# Tuning a nanobody against a Sphaerobacter GCN5-related N-acetyltransferase

The starting design is a nanobody that lays its long CDR3 against helices and strands of a GCN5-related N-acetyltransferase from Sphaerobacter, while CDR1, CDR2 and several framework residues meet the surrounding loops.

Target sequence: MSSTDTGIAVAHEVIERHSFALLEATRIYHTVWPDPNTRYVDVVAMLNRHAGYPGFAGLLARESTGRAVAMAYGHTTCPGQWWHDRVEPELPPESAGWLDDCFVLVELAVLPEYRRRGIARGLLERLLRSRTEARAALSTQEDNEPALALYAALGWRPIAGPMRFAPAGTPFVILGRELQGSW

Starting nanobody: QVQLQESGGGLVQAGGSLRLSCAASGTFFSLGSYGWYRQAPGKERELVASISGRRRTYYADSVKGRFTISRDNAKNTVYLQMNSLKPEDTAVYYCAVSYSRSPYDPLNKDYWGQGTQVTVSS

Numbering runs sequentially along each chain, without an antibody scheme. In CDR3, Pro103, Tyr104 and Pro106 rest on a largely aromatic target surface that includes Trp82, Trp83 and Phe172. CDR2 faces the target's acidic Glu142 and Asp143, and CDR1 covers its Pro34 and Pro36. Every structure and outcome here comes from modelling and scoring the complex, with nothing measured.

## 1. Ser33His

Ser33 in CDR1 hydrogen-bonds to target Thr170. Histidine here is predicted to diminish binding, so serine stays. The mutant cannot be placed reliably on the target, perhaps because the ring needs more room.

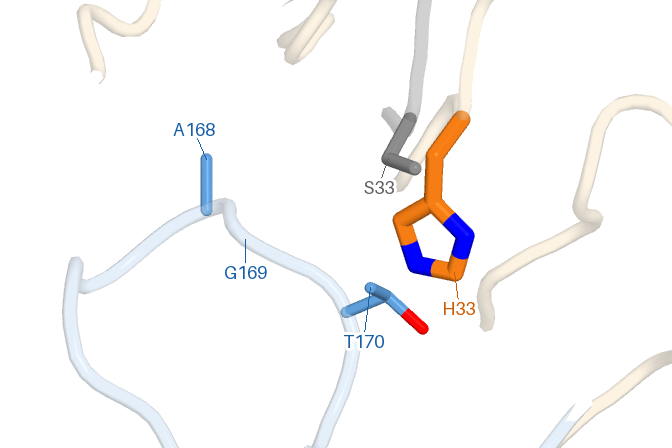
Ser33His beside Ala168, Gly169 and Thr170, with the old side chain gray, the new one orange and target residues blue. The close-ups each come from a single predicted structure, whose polar contacts are dashed; some don't hold up in repeat predictions, and the text doesn't count them.

## 2. Ser52Thr

In CDR2, Ser52 hydrogen-bonds to target Asp143. The threonine mutant is superior by the score and becomes the best design so far. It keeps that bond and also touches target Thr170, although the nanobody's first two residues lose their contacts. The added methyl probably fills a small gap.

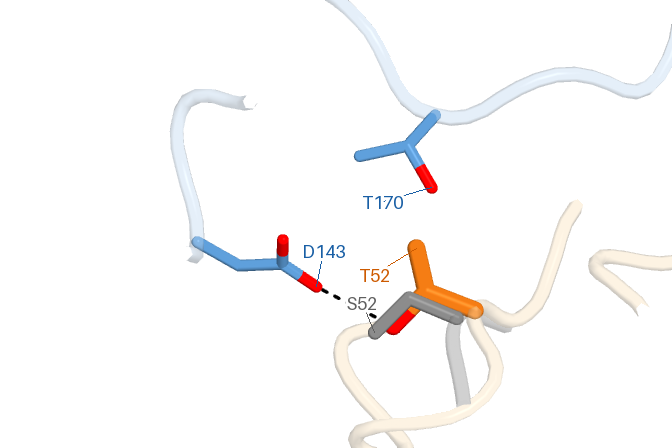
Ser52Thr with target Asp143 and Thr170.

## 3. Phe28Leu and Arg101Glu

The binder's Phe28 rests on target Pro36, while Arg101 only grazes target Tyr29 and Phe172. The double mutant is inferior by the score and is dropped. With no dependable pose, the smaller hydrophobic group and the charge reversal both remain suspects.

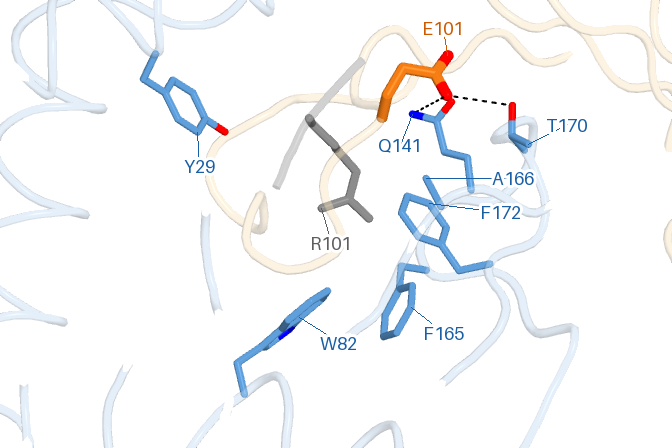
Arg101Glu amid target residues including Tyr29, Gln141 and Phe172.

## 4. Arg101Asn

Now Arg101, with its light contact to target Tyr29 and Phe172, changes alone. Asparagine is predicted to diminish binding and is not kept. The resulting pose is uncertain, and arginine's sparse contacts do not explain the loss.

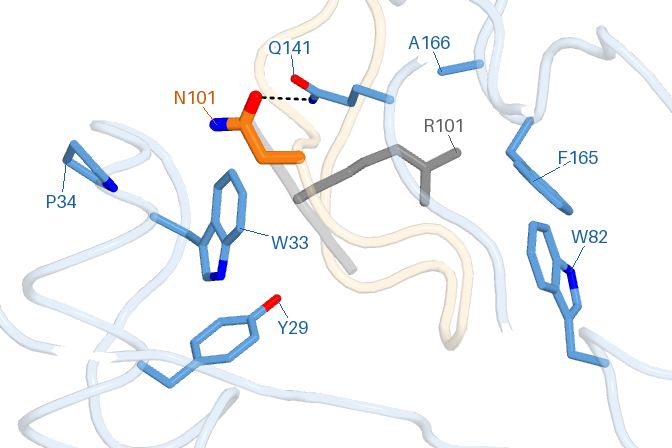
Arg101Asn near target Tyr29, Trp33 and Gln141.

## 5. Leu31Ile and Arg54Trp

Binder Leu31 touches target Pro34. Arg54 in CDR2 forms a salt bridge with target Asp143, hydrogen-bonds to Gln141 and lies against Asn144. This pair is far inferior by the score and yields no trustworthy pose. Losing arginine's polar network is a plausible cause, though this mutant cannot separate the two changes.

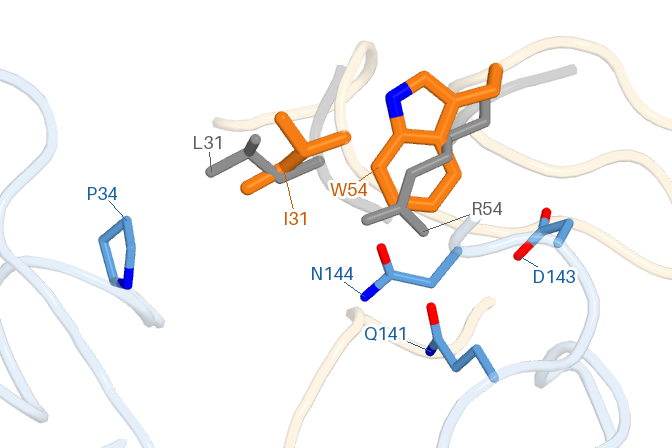
Arg54Trp and Leu31Ile with target Pro34, Gln141, Asp143 and Asn144.

## 6. Ser100Asp

Ser100 in CDR3 just brushes target Asp35 and Gln141. Aspartate is predicted to boost binding and is carried forward. It hydrogen-bonds to both the backbone and side chain of target Thr170 and sits against Gly169 and Phe172, while binder Phe28 picks up target Asp35. The carboxylate seems to reach donors that serine leaves unused.

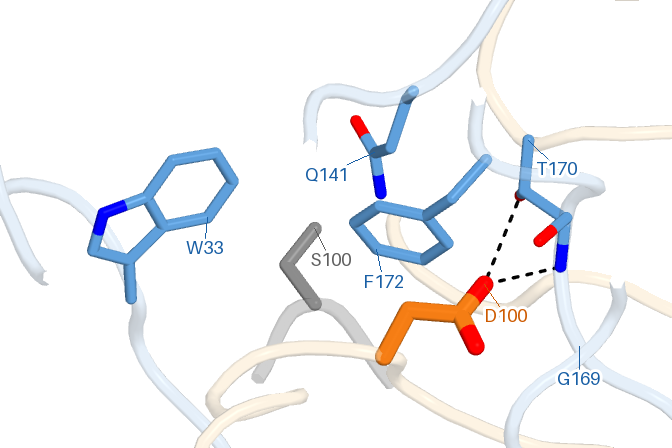
Ser100Asp with target Gly169, Thr170 and Phe172.

## 7. Arg54Pro

Arg54 still engages target Gln141, Asp143 and Asn144. Proline is predicted to diminish binding sharply, so arginine stays. The new residue makes no lasting contact, and CDR1 loses its hold on target Pro34. New contacts elsewhere, including a bridge from binder Arg56 to target Asp143, do not compensate. Both the lost network and proline's restricted backbone may contribute.

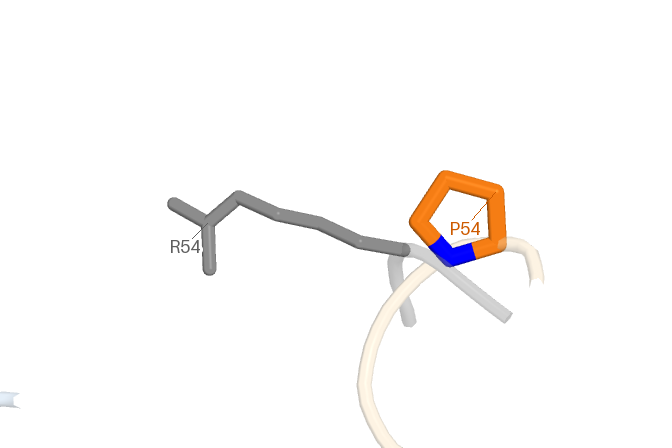
Arg54Pro with the old binder laid onto the new pose and no target residue close enough to draw.

## 8. Leu31Ile

Leu31, the binder's contact with target Pro34, changes by itself. The score is essentially unchanged, and leucine is retained. Isoleucine covers the same proline, which suggests that Arg54Trp was the damaging half of mutant 5.

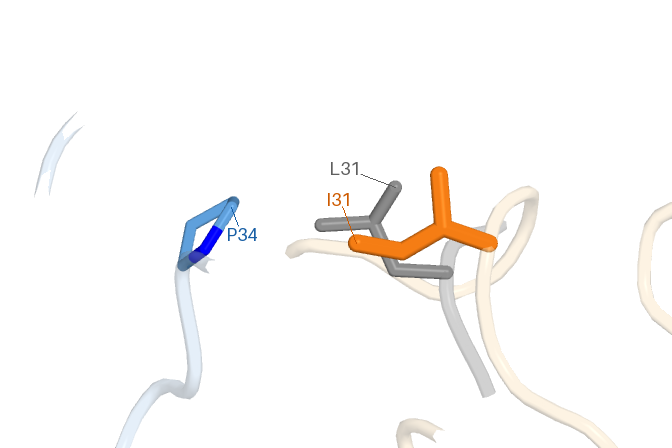
Leu31Ile against target Pro34.

## 9. Arg54Lys and Arg56Leu

Both CDR2 arginines touch target Asp143, with Arg54 supplying the salt bridge and the bond to target Gln141. By the score, the mutant is far inferior to the best design so far. Lys54 bonds to the backbone of target Asp143 but makes neither of those interactions, and Leu56 hardly reaches the loop. Positive charge alone may not suffice at 54, although the charge lost at 56 could matter too.

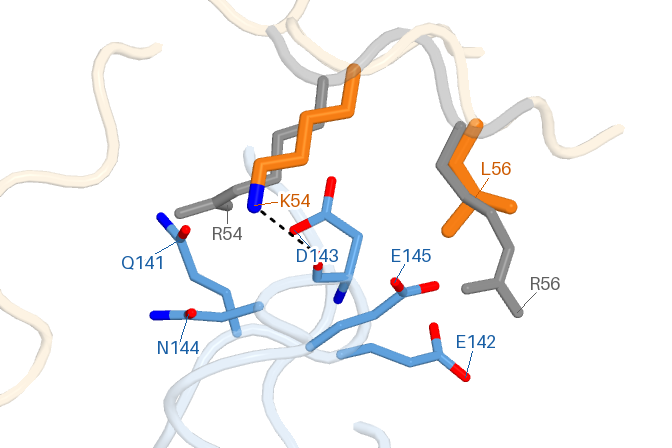
Arg54Lys and Arg56Leu along target Gln141 to Glu145.

## 10. Ser33His

In the best design so far, Ser33 bonds to the backbone of target Ala168 and Thr170 and to the Thr170 hydroxyl, and touches Gly169. Histidine again comes out inferior by the score. It leans on target Thr170 without those bonds, and binder Thr52 loses its contact there, which points to crowding.

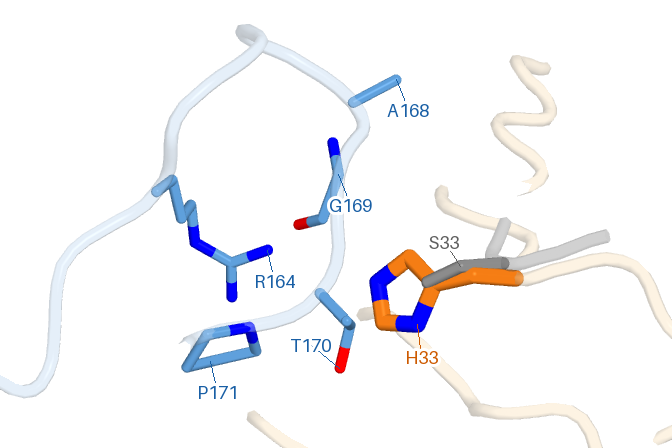
Ser33His near target Arg164 and Ala168 to Pro171.

## 11. Asp105Glu

Asp105 in CDR3 forms a salt bridge with target Arg49, hydrogen-bonds to His50 and touches Met46. Lengthening it leaves predicted binding about level, and aspartate stays. Glutamate reproduces these contacts, so the site appears to accept either acid.

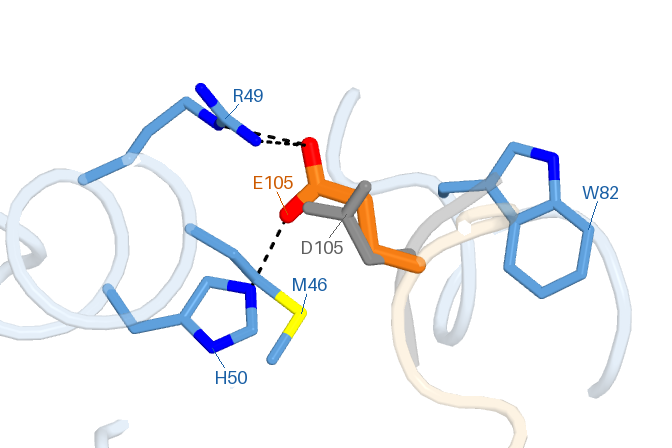
Asp105Glu with target Met46, Arg49 and His50.

## 12. Arg101Asn and Asp110Thr

Binder Arg101 now bonds to the backbone of target Trp33 and also touches Asp35 and Thr38, while binder Asp110 meets target Ala166. Together the mutations are predicted to boost binding, and both are kept.

Asn101 rests on target Trp33 and Thr110 on target Pro167. Binder Ser98 gains bonds to the target backbone at Ala168 and Gly169, and Arg56 bridges to target Glu142. Since Arg101Asn was inferior alone, Thr110 may be responsible, but Asp100 has arrived in between and the credit cannot be assigned.

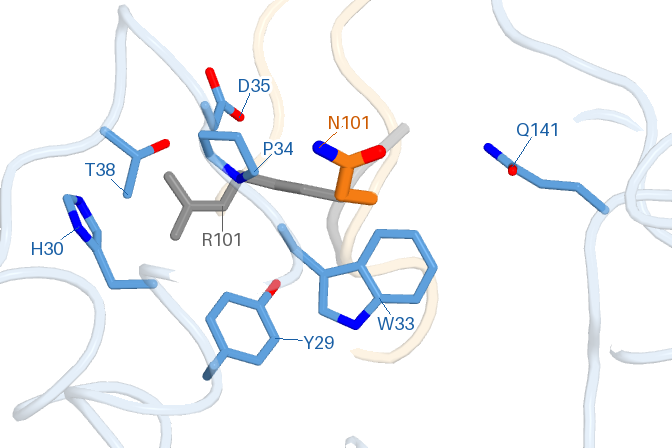
Arg101Asn near target Trp33, Asp35 and Thr38.

## 13. Ser102Ile

Ser102 in CDR3 lies against target Tyr29. Isoleucine proves far inferior by the score and is discarded. It contacts target Met46 instead, while binder Tyr99 and Leu107 lose target Asp35 and Thr38, respectively. The branched side chain probably pushes the loop out of position.

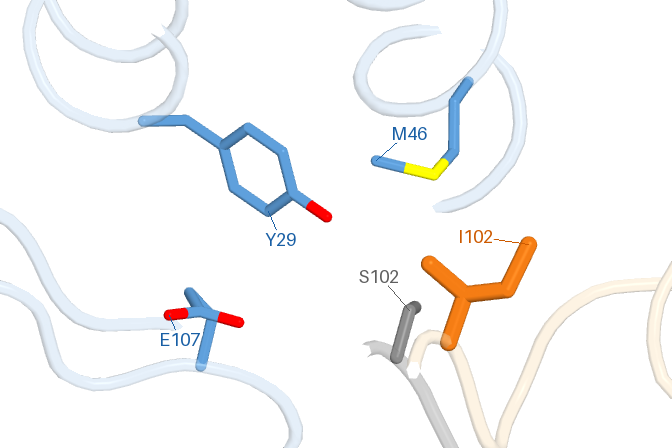
Ser102Ile with target Tyr29, Met46 and Glu107.

## 14. Ser33Asp, Tyr104Glu and Thr110Ser

Binder Ser33 bonds to target Thr170, and Thr110 touches target Pro167. Binder Tyr104 nestles against target Trp83, Val104 and Val106 and bonds to the backbone of Leu105 and Ser139. The combination is predicted to diminish binding greatly, and no reliable pose emerges. Putting a carboxylate in tyrosine's hydrophobic site looks costly, but none of the mutations is isolated.

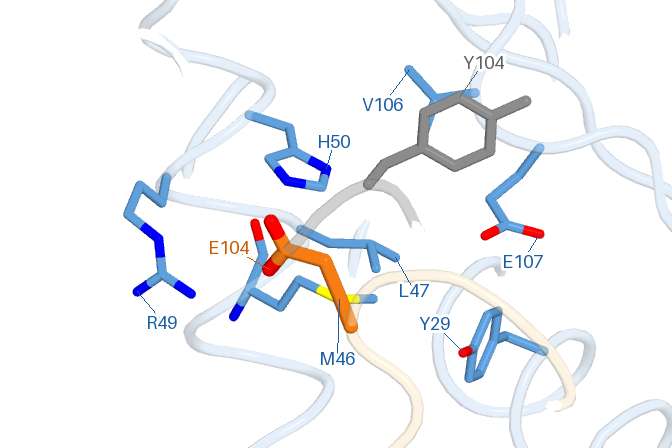
Tyr104Glu, with the mutant laid onto the earlier design's pose, near target His50, Val106 and Glu107.

## 15. Asp105Gln

This mutation removes the charge that binder Asp105 presents to target Arg49 and His50. The score hardly moves, and the change is not adopted. Gln105 keeps only the contact with target Met46, so the salt bridge and hydrogen bond may contribute little overall, as often happens when water competes.

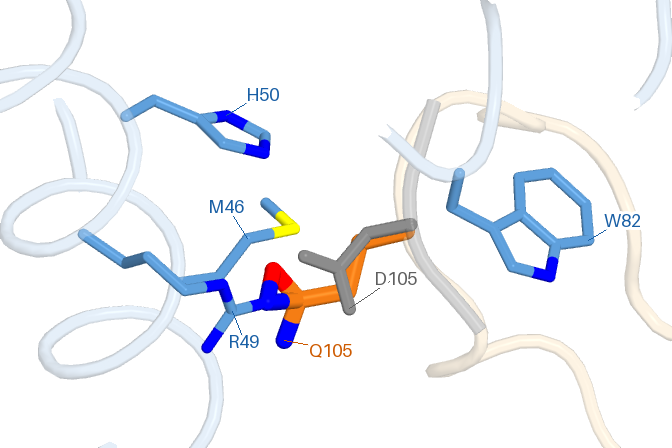
Asp105Gln with target Met46, Arg49 and His50.

## 16. Arg56Lys, Ser98Ala and Asp105Glu

On the binder, Arg56 bridges to target Glu142, Ser98 bonds to the backbone of target Ala168 and Gly169, and Asp105 pairs with target Arg49. The triple mutant is superior by the score and becomes the best design so far.

Lys56 touches target Asp143 without a salt bridge, Ala98 only skims the target, and Glu105 holds target Arg49 and His50. Binder Ser33 and Tyr37 gain bonds to the backbone of target Ala168, but each loses another, as does Arg54. The interface may have settled differently, though the contacts do not clearly explain the gain.

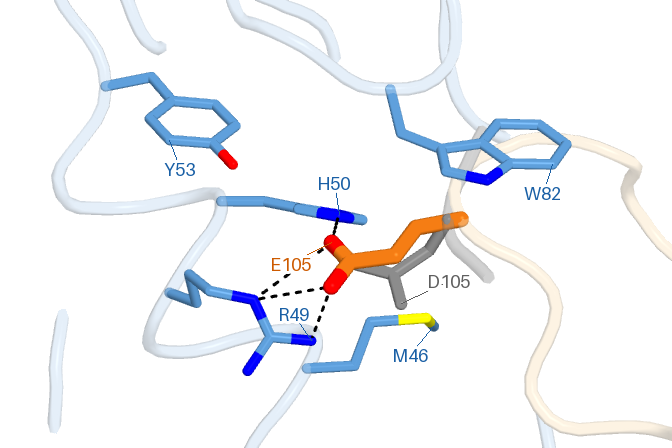
Asp105Glu near target Arg49, His50 and Tyr53.

## 17. Ala98His

Binder Ala98 sits at the edge of contact with target Pro167, Ala168 and Gly169. With histidine, predicted binding is about the same, so alanine remains. The ring lies against target Ala166, Ala168 and Gly169, and binder Arg54 and Asp100 gain bonds to target Gln141. Extra contacts evidently need not raise the score.

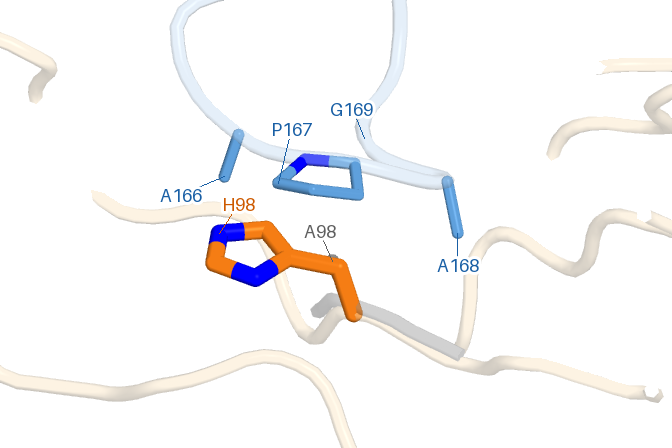
Ala98His beside target Ala166 to Gly169.

## The final design and what the target wants

The overall best is mutant 16, which is far superior to the start by the score and has a confidently predicted interface. It carries Ser52Thr, Arg56Lys, Ser98Ala, Ser100Asp, Arg101Asn, Asp105Glu and Asp110Thr.

Final nanobody: QVQLQESGGGLVQAGGSLRLSCAASGTFFSLGSYGWYRQAPGKERELVASITGRRKTYYADSVKGRFTISRDNAKNTVYLQMNSLKPEDTAVYYCAVAYDNSPYEPLNKTYWGQGTQVTVSS

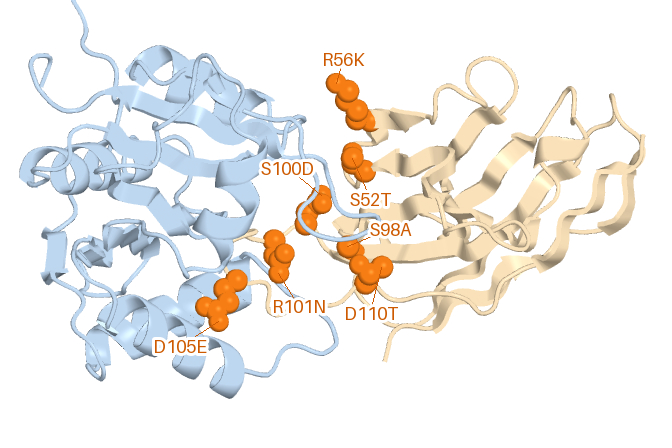
The final complex, with the target pale blue, the binder pale orange and side chains that differ from the start as orange spheres.

The predictions favor compact hydrogen-bonding residues around target Thr170: serine at binder position 33, threonine at 52 and aspartate at 100, each supported by single mutations. They also favor Arg54 facing target Asp143, and a small Ser102 leading into Pro103, Tyr104 and Pro106 on the target's aromatic surface. The case for those last three rests mainly on their modelled contacts.

Other binder positions look more forgiving: 31 accepts leucine or isoleucine, 98 alanine or histidine, and 105 either acid or glutamine. Lys56, Asn101 and Thr110 are supported only in combination. The predictions argue against bulk at 33 or 102, against replacing Arg54 and, less directly, against a charge in place of Tyr104.